# Substitutions in a nanobody designed against CsgE

The target was CsgE, a curli production assembly/transport component from Gammaproteobacteria, and the binder was a 112-residue nanobody.

Target sequence: MKQQGVVLLPDDKASQFLGSHTGKAWSFTSPNGQFALTYLNSGLCTVFVRRVNTQKYAEEVTNSFSRISKKTGWSFTPSIVPNFAGKTELETFRLEAKTTTGQTVEVIISATENNTGSYQVALSSQVI

Starting nanobody: EVQLVESGGGLVQAGGSLRLSCVASGITLSRAFSAWYRQPPGNERDWVATILFSLPFYADSVKGRFTVSRDNAKNTLYLQMNSLEPEDTATYYCWDQRSNIWGQGTLVTVSS

Predicted complex (target, then binder):
């Protein structure tokens, strides 16, 4: 498979996405946005996205859960995740995916219209 | 001030329909994660429906009977409730993620 622009980040650049956690990070640029993927040793997987229209991209991500549900038989249930103290522009919402084998996958989506930061949309998942 | 006000509750016979409204002031709902919850008498608050951008999600107990929607021009969240059952009797609350506040609630009573 040919992948354009997917780059495993060296440790010093990866640490900007990983913080104090251990894992790996990749970056990818396309006409439709800039992406970074992290995979922590804990099993947490996150895609960071910028240079997109936040609302359109977040809607497309959430619409994909319907397609995933149809393809896999998984179910998705949203739950409340309170925003951080009222000064943040970052909106966060949580979905639980129940797999057909009974596993629960936590999906966290964070989105902001502020396009001056390091990301506009982040999508995280982890088996819990 | 940020305020959410539910309305549209009342007494309805089983099989009937009601449309609830939640009007927001002091905050814009247009892109917010918005949800309906309900608290049956003597019970804890249960999730009913969420609209996430334009994608609706429903509790299993209400799928096919309830429809959540949002009118951005009116800054209002709606819950259309059809085929109501006595088990739907509850105080219904809307919740807004941006402010993390609840409305005061509107009572729905479904009689047999």
């Amino acid at each position: 498979m040919k992948q354009q622009g997917v780059v495993l980040l060296p440790d010093d650049k990866a640490s900007q996405f990983l913080g104090s956690h251990t894992g790996k990070a990749w970056s990818f640029t396309s006409p439709n946005g800039q992406f970074a993927l992290t995979y922590l040793n804990s099993g947490l997987c996150t895609v960071f996205v910028r240079r997109v229209n936040t609302q359109k991209y977040a809607e497309e991500v959430t619409n994909s859960f319907s397609r995933i549900s149809k393809k896999t038989g998984w179910s998705f249930t949203p739950s409340i995740v309170p925003n951080f103290a009222g000064k943040t522009e970052l909106e966060t919402f949580r979905l639980e995916a129940k797999t057909t084998t009974g596993q629960t996958v936590e999906v966290i989506i964070s989105a902001t219209e502020n396009n001056t930061g390091s990301y506009q949309v982040a999508l995280s998942s982890q088996v819990i | 001030e940020v305020q959410l006000v539910e309305s549209g509750g009342g007494l309805v016979q089983a099989g009937g329909s009601l449309r609830l409204s939640c009007v927001a002031s002091g905050i814009t709902l247009s892109r917010a994660f918005s949800a309906w919850y309900r608290q049956p008498p003597g019970n804890e608050r249960d999730w009913v429906a969420t609209i996430l951008f334009s994608l609706p999600f429903y509790a299993d107990s209400v799928k096919g009977r309830f429809t959540v929607s949002r009118d951005n021009a009116k800054n209002t969240l709606y819950l259309q409730m059809n085929s109501l059952e006595p088990e739907d009797t509850a105080t219904y609350y809307c919740w807004d993620q941006r402010s993390n506040i609840w409305g005061q609630g509107t009572l729905v009573t479904v009689s047999s």

Residues are numbered sequentially along each chain, without an antibody numbering scheme. All structures and effects on binding described here were computed, and none was measured in a laboratory.

The site on the target comprised a helical face spanning Q55 to S66, strand residues including F76, P78, E91, F93 and L95, and a loop from S79 to N83. The nanobody's CDR2 lay against the helix and strands, with CDR1 alongside. CDR3 reached the target's loop and E91, while framework residues covered target T77, P78 and I80. The starting design served as the first lead.

## Round 1

Changing F to L at position 53 and S to N at position 54 reduced predicted binding. In CDR2, F53 had rested on Q55, A58, E59 and T62 of the target helix, while S54 only grazed target E59. The variant could not be placed reliably. Leucine is hydrophobic but may cover this surface less well than a flat ring, although N54 could also have been responsible.

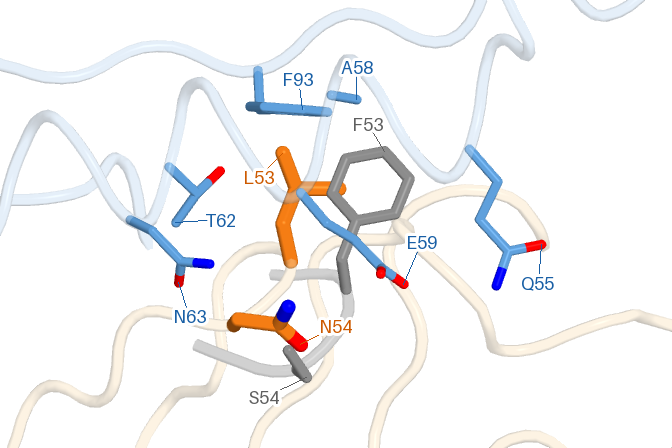
F to L at 53 and S to N at 54 near target Q55, A58, E59 and T62, with old side chains gray, new ones orange and target residues blue. Here and below, any dashes link polar atoms that lie close in one sampled model; the discussion ignores those that don't recur across predictions.

## Round 2

L to H at position 52, together with F to R at position 57, was computed to be strongly unfavorable. These CDR2 residues had covered a largely nonpolar patch, L52 against target T62 and F93, and F57 against target F76, P78 and L95. No dependable binding mode emerged, plausibly because burying polar or charged groups there costs hydration without supplying partners.

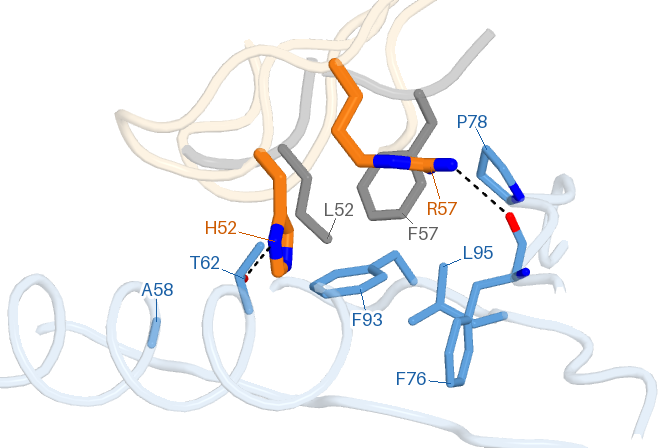
L to H at 52 and F to R at 57 among target T62, F76, P78, F93 and L95.

## Round 3

Predicted binding fell sharply with F to N at position 53 and R to N at position 98. The first substitution took the ring off the target helix, and the second removed the CDR3 charge that had paired with target E91. A short, neutral amide seems a poor replacement for either, but the variant's position was too uncertain to tell which mattered more.

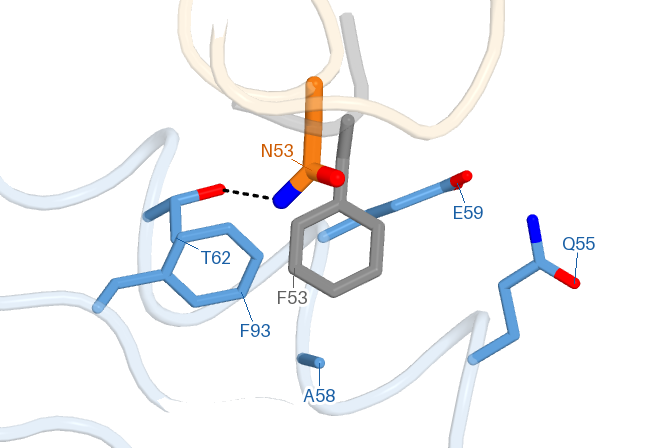
F to N at 53 beside target Q55, A58, E59 and T62.

## Round 4

F to K at position 53 and S to H at position 54 were expected to reduce affinity greatly. Lysine might in principle pair with target E59, which both original residues touched, but no credible complex was obtained. Any such attraction apparently failed to offset the missing ring or the added bulk at 54.

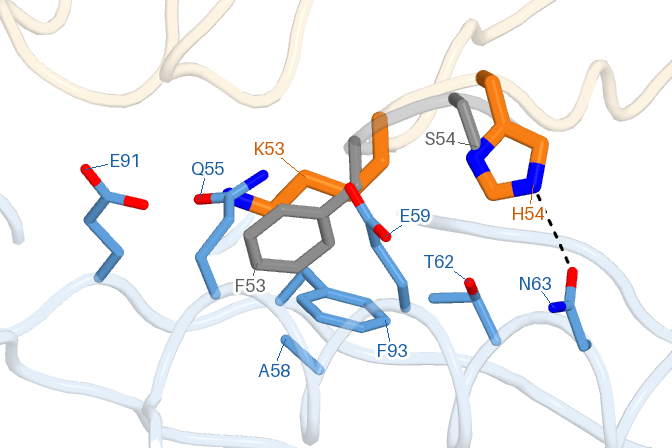
F to K at 53 and S to H at 54 near target Q55, A58, E59 and N63.

## Round 5

Substituting T to V at position 50 and L to D at position 52 greatly reduced predicted binding. In CDR2, T50 had touched target P78, and L52 target T62 and F93. The variant found no well-defined placement. Valine roughly preserves threonine's shape, so the likelier cause was a carboxylate introduced beside the target's aromatic ring.

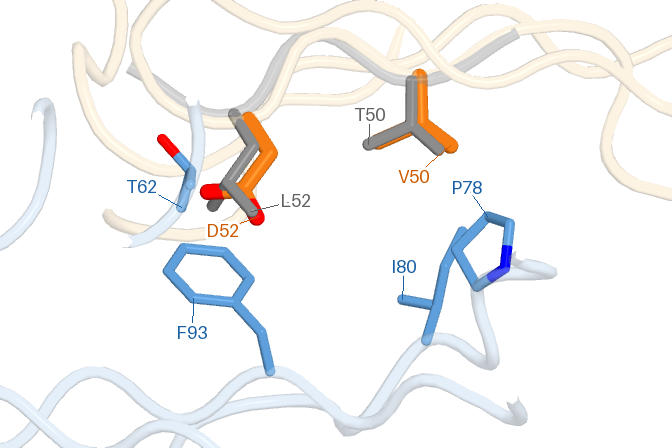
T to V at 50 and L to D at 52 with target T62, P78 and F93.

## Round 6

With F to E at position 33 and N to Q at position 100, predicted binding was improved. In CDR1, E33 kept the contact with target F93 but gave up the one with P78. In CDR3, N100 had touched only target P82, whereas the longer Q100 also met N83 and hydrogen-bonded to the backbone of V81. The nanobody's Q97 gained a bond to that backbone too.

The added bonds may explain the gain, while the contacts suggested no benefit from E33 itself. Both substitutions passed into the current lead.

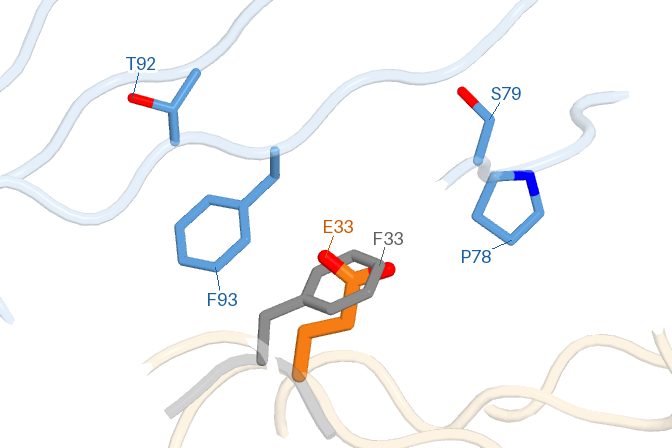
F to E at 33 near target P78, S79, T92 and F93.

## Round 7

F to Y at position 57 and Q to N at position 97 were expected to enhance affinity. Y57 covered target F76, P78 and L95 just as phenylalanine had. In CDR3, the shorter N97 retained hydrogen bonds to target N83 and the T92 backbone, and still touched F93, but lost the bond to V81. These contacts did not explain the improvement. The pair was carried forward.

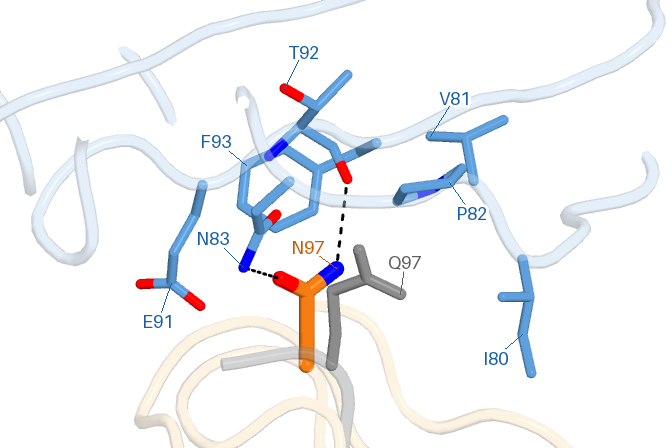
Q to N at 97 among target V81, N83, T92 and F93.

## Round 8

The combination of L to P at position 55 and N to F at position 97 was computed to be highly unfavorable. In the current lead, CDR2 residue L55 leaned on target N63, and N97 bonded to target N83 and T92. The variant's placement was unresolved. Proline may have distorted CDR2, and a phenylalanine side chain cannot reproduce an amide's hydrogen bonds.

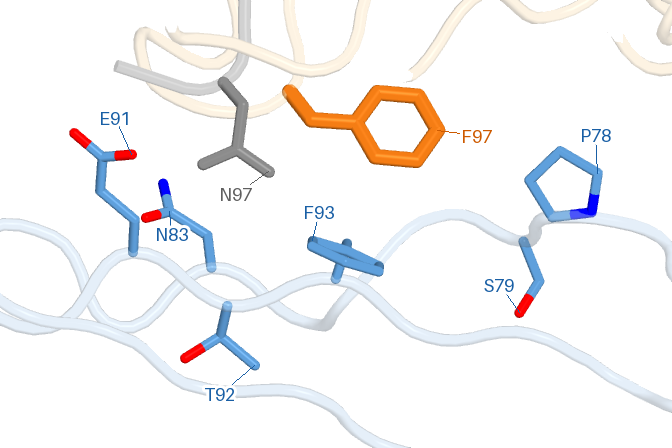
N to F at 97 near target N83, E91, T92 and F93.

## Round 9

L to D at position 52 and Y to R at position 57 caused a large reduction in predicted binding, and no trustworthy arrangement was found. Two charges replaced the side chains covering target T62, F76, P78, F93 and L95. As in rounds 2 and 5, this patch appeared to prefer nonpolar partners.

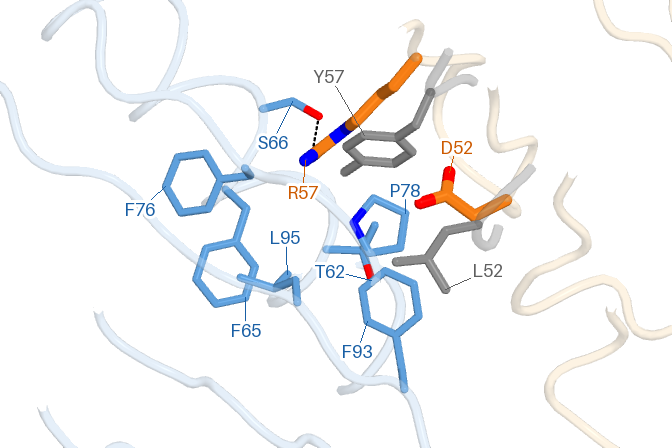
L to D at 52 and Y to R at 57 facing target T62, F76, P78, F93 and L95.

## Round 10

Predicted binding was improved by A to G at position 32 and L to V at position 55. Without its methyl group, CDR1 residue 32 barely reached target F93, on which it had rested. V55 touched both T62 and N63 of the target, where leucine had met only N63. The compact valine may have fitted the helix better, or glycine may have let CDR1 relax. This variant became the current lead.

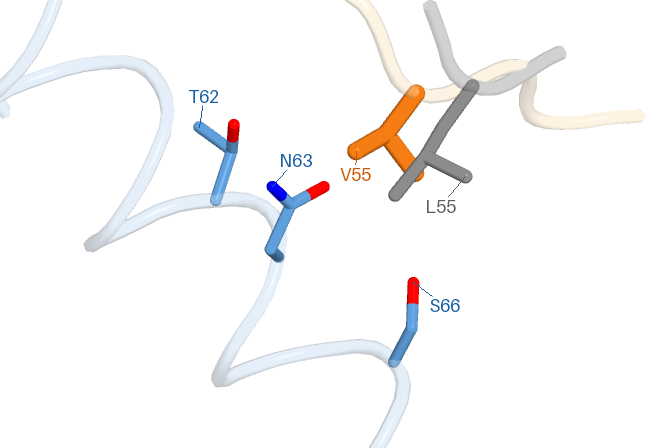
L to V at 55 against target T62, N63 and S66.

## Round 11

Y to N at position 57, paired with N to R at position 97, was expected to reduce affinity severely. The aromatic cover over target F76, P78 and L95 was removed, and a long cation replaced the small amide beside target N83 and F93. Either could have disrupted the fit, and the complex could not be modelled with confidence.

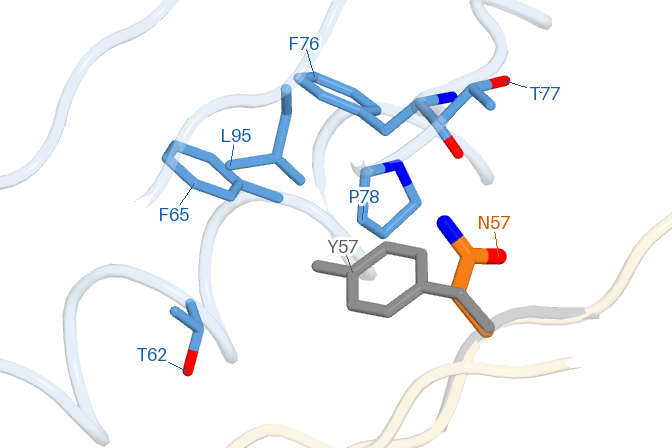
Y to N at 57 near target F76, P78 and L95, with the variant laid onto the earlier design's pose.

## Round 12

W to I at position 95 and N to K at position 97 were computed to be unfavorable. In CDR3, I95 still touched target I80. K97 bonded to target N83 and the V81 and T92 backbones, but lost asparagine's contact with F93.

Elsewhere, nanobody E33 reached target I80, but Y37 left it, and the hydrogen bonds from nanobody S30 to target E91 and from R31 to target Q55 disappeared. The new bonds seemingly came at the expense of the wider fit.

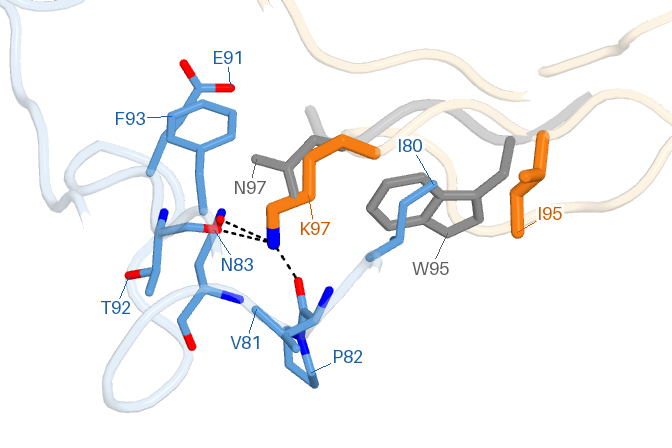
W to I at 95 and N to K at 97 with target I80, V81, N83 and T92.

## Round 13

Introducing N to F at position 97 and R to Y at position 98 greatly reduced predicted binding. N97 had made a backbone hydrogen bond to target N83, and R98 both a backbone bond and a salt bridge to target E91. No convincing complex formed in the model, suggesting that two bulky, uncharged rings suited this polar edge poorly.

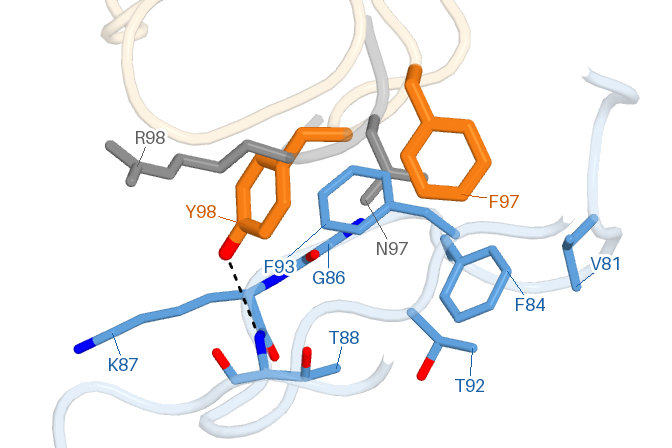
N to F at 97 and R to Y at 98 near target V81, T88, T92 and F93.

## Round 14

T to S at position 50 and N to Q at position 97 were computed to be strongly unfavorable. S50 still touched target P78. Q97 stayed on target F93 and exchanged the N83 bond for bonds to the V81 and T92 backbones. Nanobody R31 and Q100 lost their hydrogen bonds to target Q55 and N83, respectively. Removing threonine's methyl group may have loosened the packing, but the contacts hardly accounted for so large an effect.

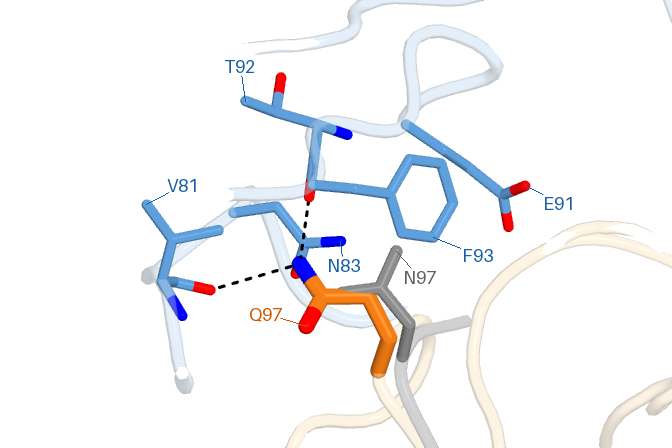
N to Q at 97 beside target V81, N83, T92 and F93.

## Round 15

Predicted binding was essentially unchanged by Y to F at position 57 and N to Q at position 97, so the current lead was retained. F57 kept target F76, P78 and L95 and added T62, which nanobody F53 relinquished. Q97 bonded to target V81, N83 and T92.

This reversed round 7 at no evident cost, so that earlier gain may have depended on context. Because Q97 was tolerated here, S50 became the likelier cause of the loss in round 14.

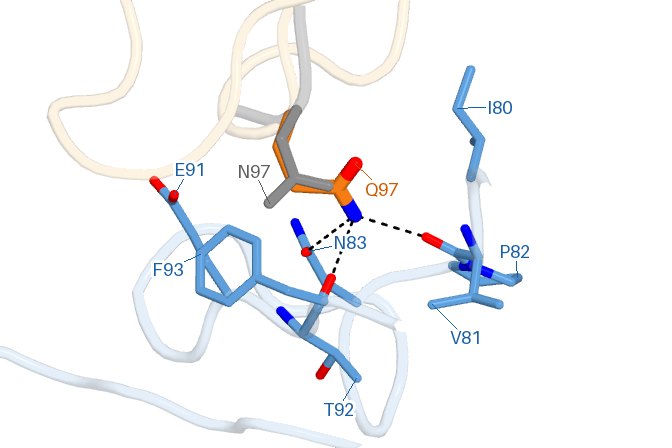
N to Q at 97 among target V81, P82, N83, T92 and F93.

## Round 16

F to R at position 53 and S to T at position 54 were expected to reduce affinity substantially. R53 hydrogen-bonded to target Q55 and touched A58 and E59, but abandoned T62 and F93. T54 gained a bond to target N63. Meanwhile the nanobody lost its S30 and R31 hydrogen bonds and the N97 contact with target F93. The added polar bonds apparently could not replace a ring spanning helix and strand.

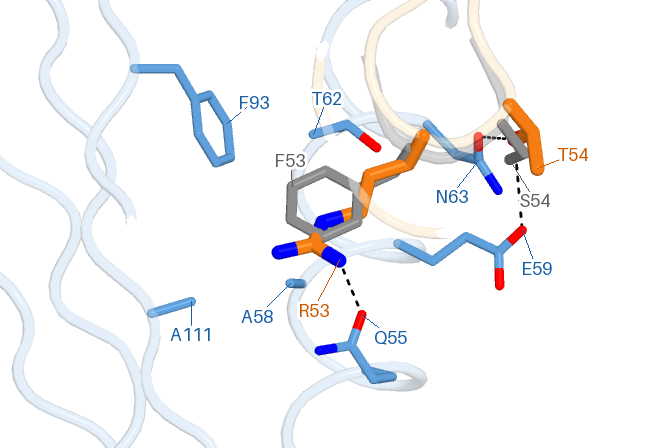
F to R at 53 and S to T at 54 near target Q55, E59, T62, N63 and F93.

## Round 17

A large drop in predicted binding followed L to W at position 52 and R to N at position 98. W52 kept target T62 and F93 and reached I109 and A111, but left L95. N98 merely brushed target E91, without the salt bridge or backbone bond.

Nanobody R31 moved from target Q55 to a salt bridge with E113, T50 gained target F93, and F53 lost target T62. The large indole may have displaced its neighbors, though the missing charge at 98 could matter as much.

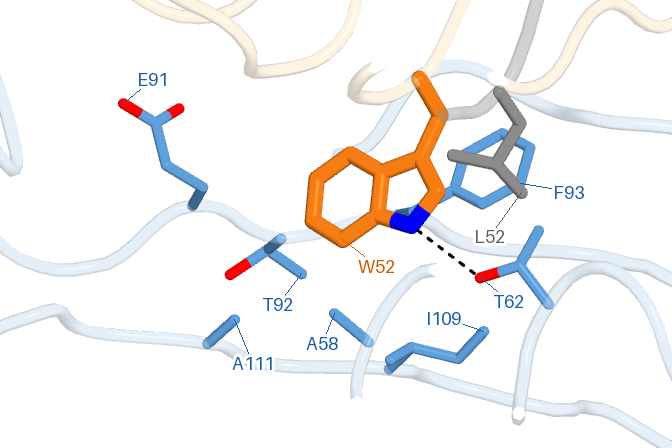
L to W at 52 among target T62, F93, I109 and A111.

## Round 18

S to M at position 30 and R to L at position 98 reduced predicted binding. Both original side chains had engaged target E91, S30 from CDR1 by a hydrogen bond and R98 by a salt bridge. M30 made no lasting contact, while L98 touched E91 and kept only the backbone bond. Nanobody R31 also lost its bond to target Q55. Nonpolar side chains probably left the carboxylate short of partners.

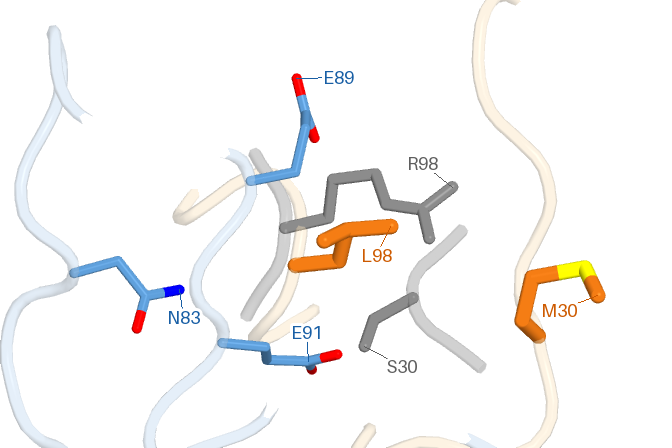
S to M at 30 and R to L at 98 near target N83, E89 and E91.

## What the predictions favor against CsgE

The best design was the lead from round 10, carrying G32, E33, V55, Y57, N97 and Q100. Its predicted binding was much improved over the start, although its modelled interface was only moderately certain.

Final nanobody: EVQLVESGGGLVQAGGSLRLSCVASGITLSRGESAWYRQPPGNERDWVATILFSVPYYADSVKGRFTVSRDNAKNTLYLQMNSLEPEDTATYYCWDNRSQIWGQGTLVTVSS

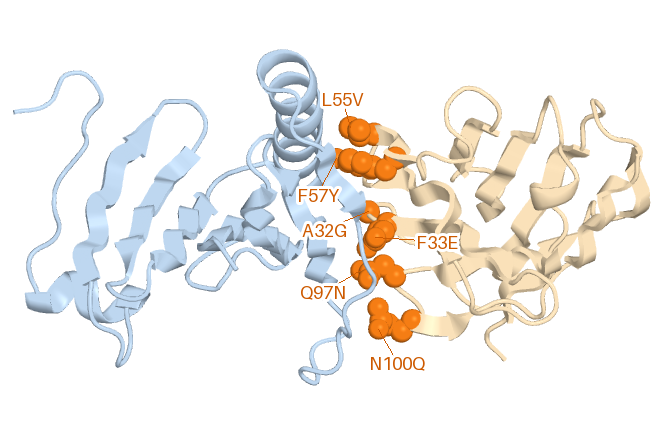
The final complex, with the target pale blue, the nanobody pale orange and side chains that differ from the start as orange spheres.

Substitutions came in pairs, so preferences at single positions remain inferences. The predictions favored a hydrophobic CDR2: a medium aliphatic residue at 52 against target T62, F93 and L95, phenylalanine at 53 across the helix, and tyrosine or phenylalanine at 57 over target F76, P78 and L95. Threonine at 50 and valine at 55 completed this surface. Nanobody Y37, W95 and W102 surrounded target I80, and W47 covered target T77 and P78.

Around that core, the predictions favored polar partners: arginine at 98 and serine at 30 for target E91, and amides at 97 and 100 for the target loop around N83. They disfavored variants with charged or small polar residues at 52, 53 or 57, tryptophan at 52, proline at 55, aromatic or basic residues at 97, or no positive charge at 98. Extra hydrogen bonds brought no predicted benefit when the surrounding packing was lost.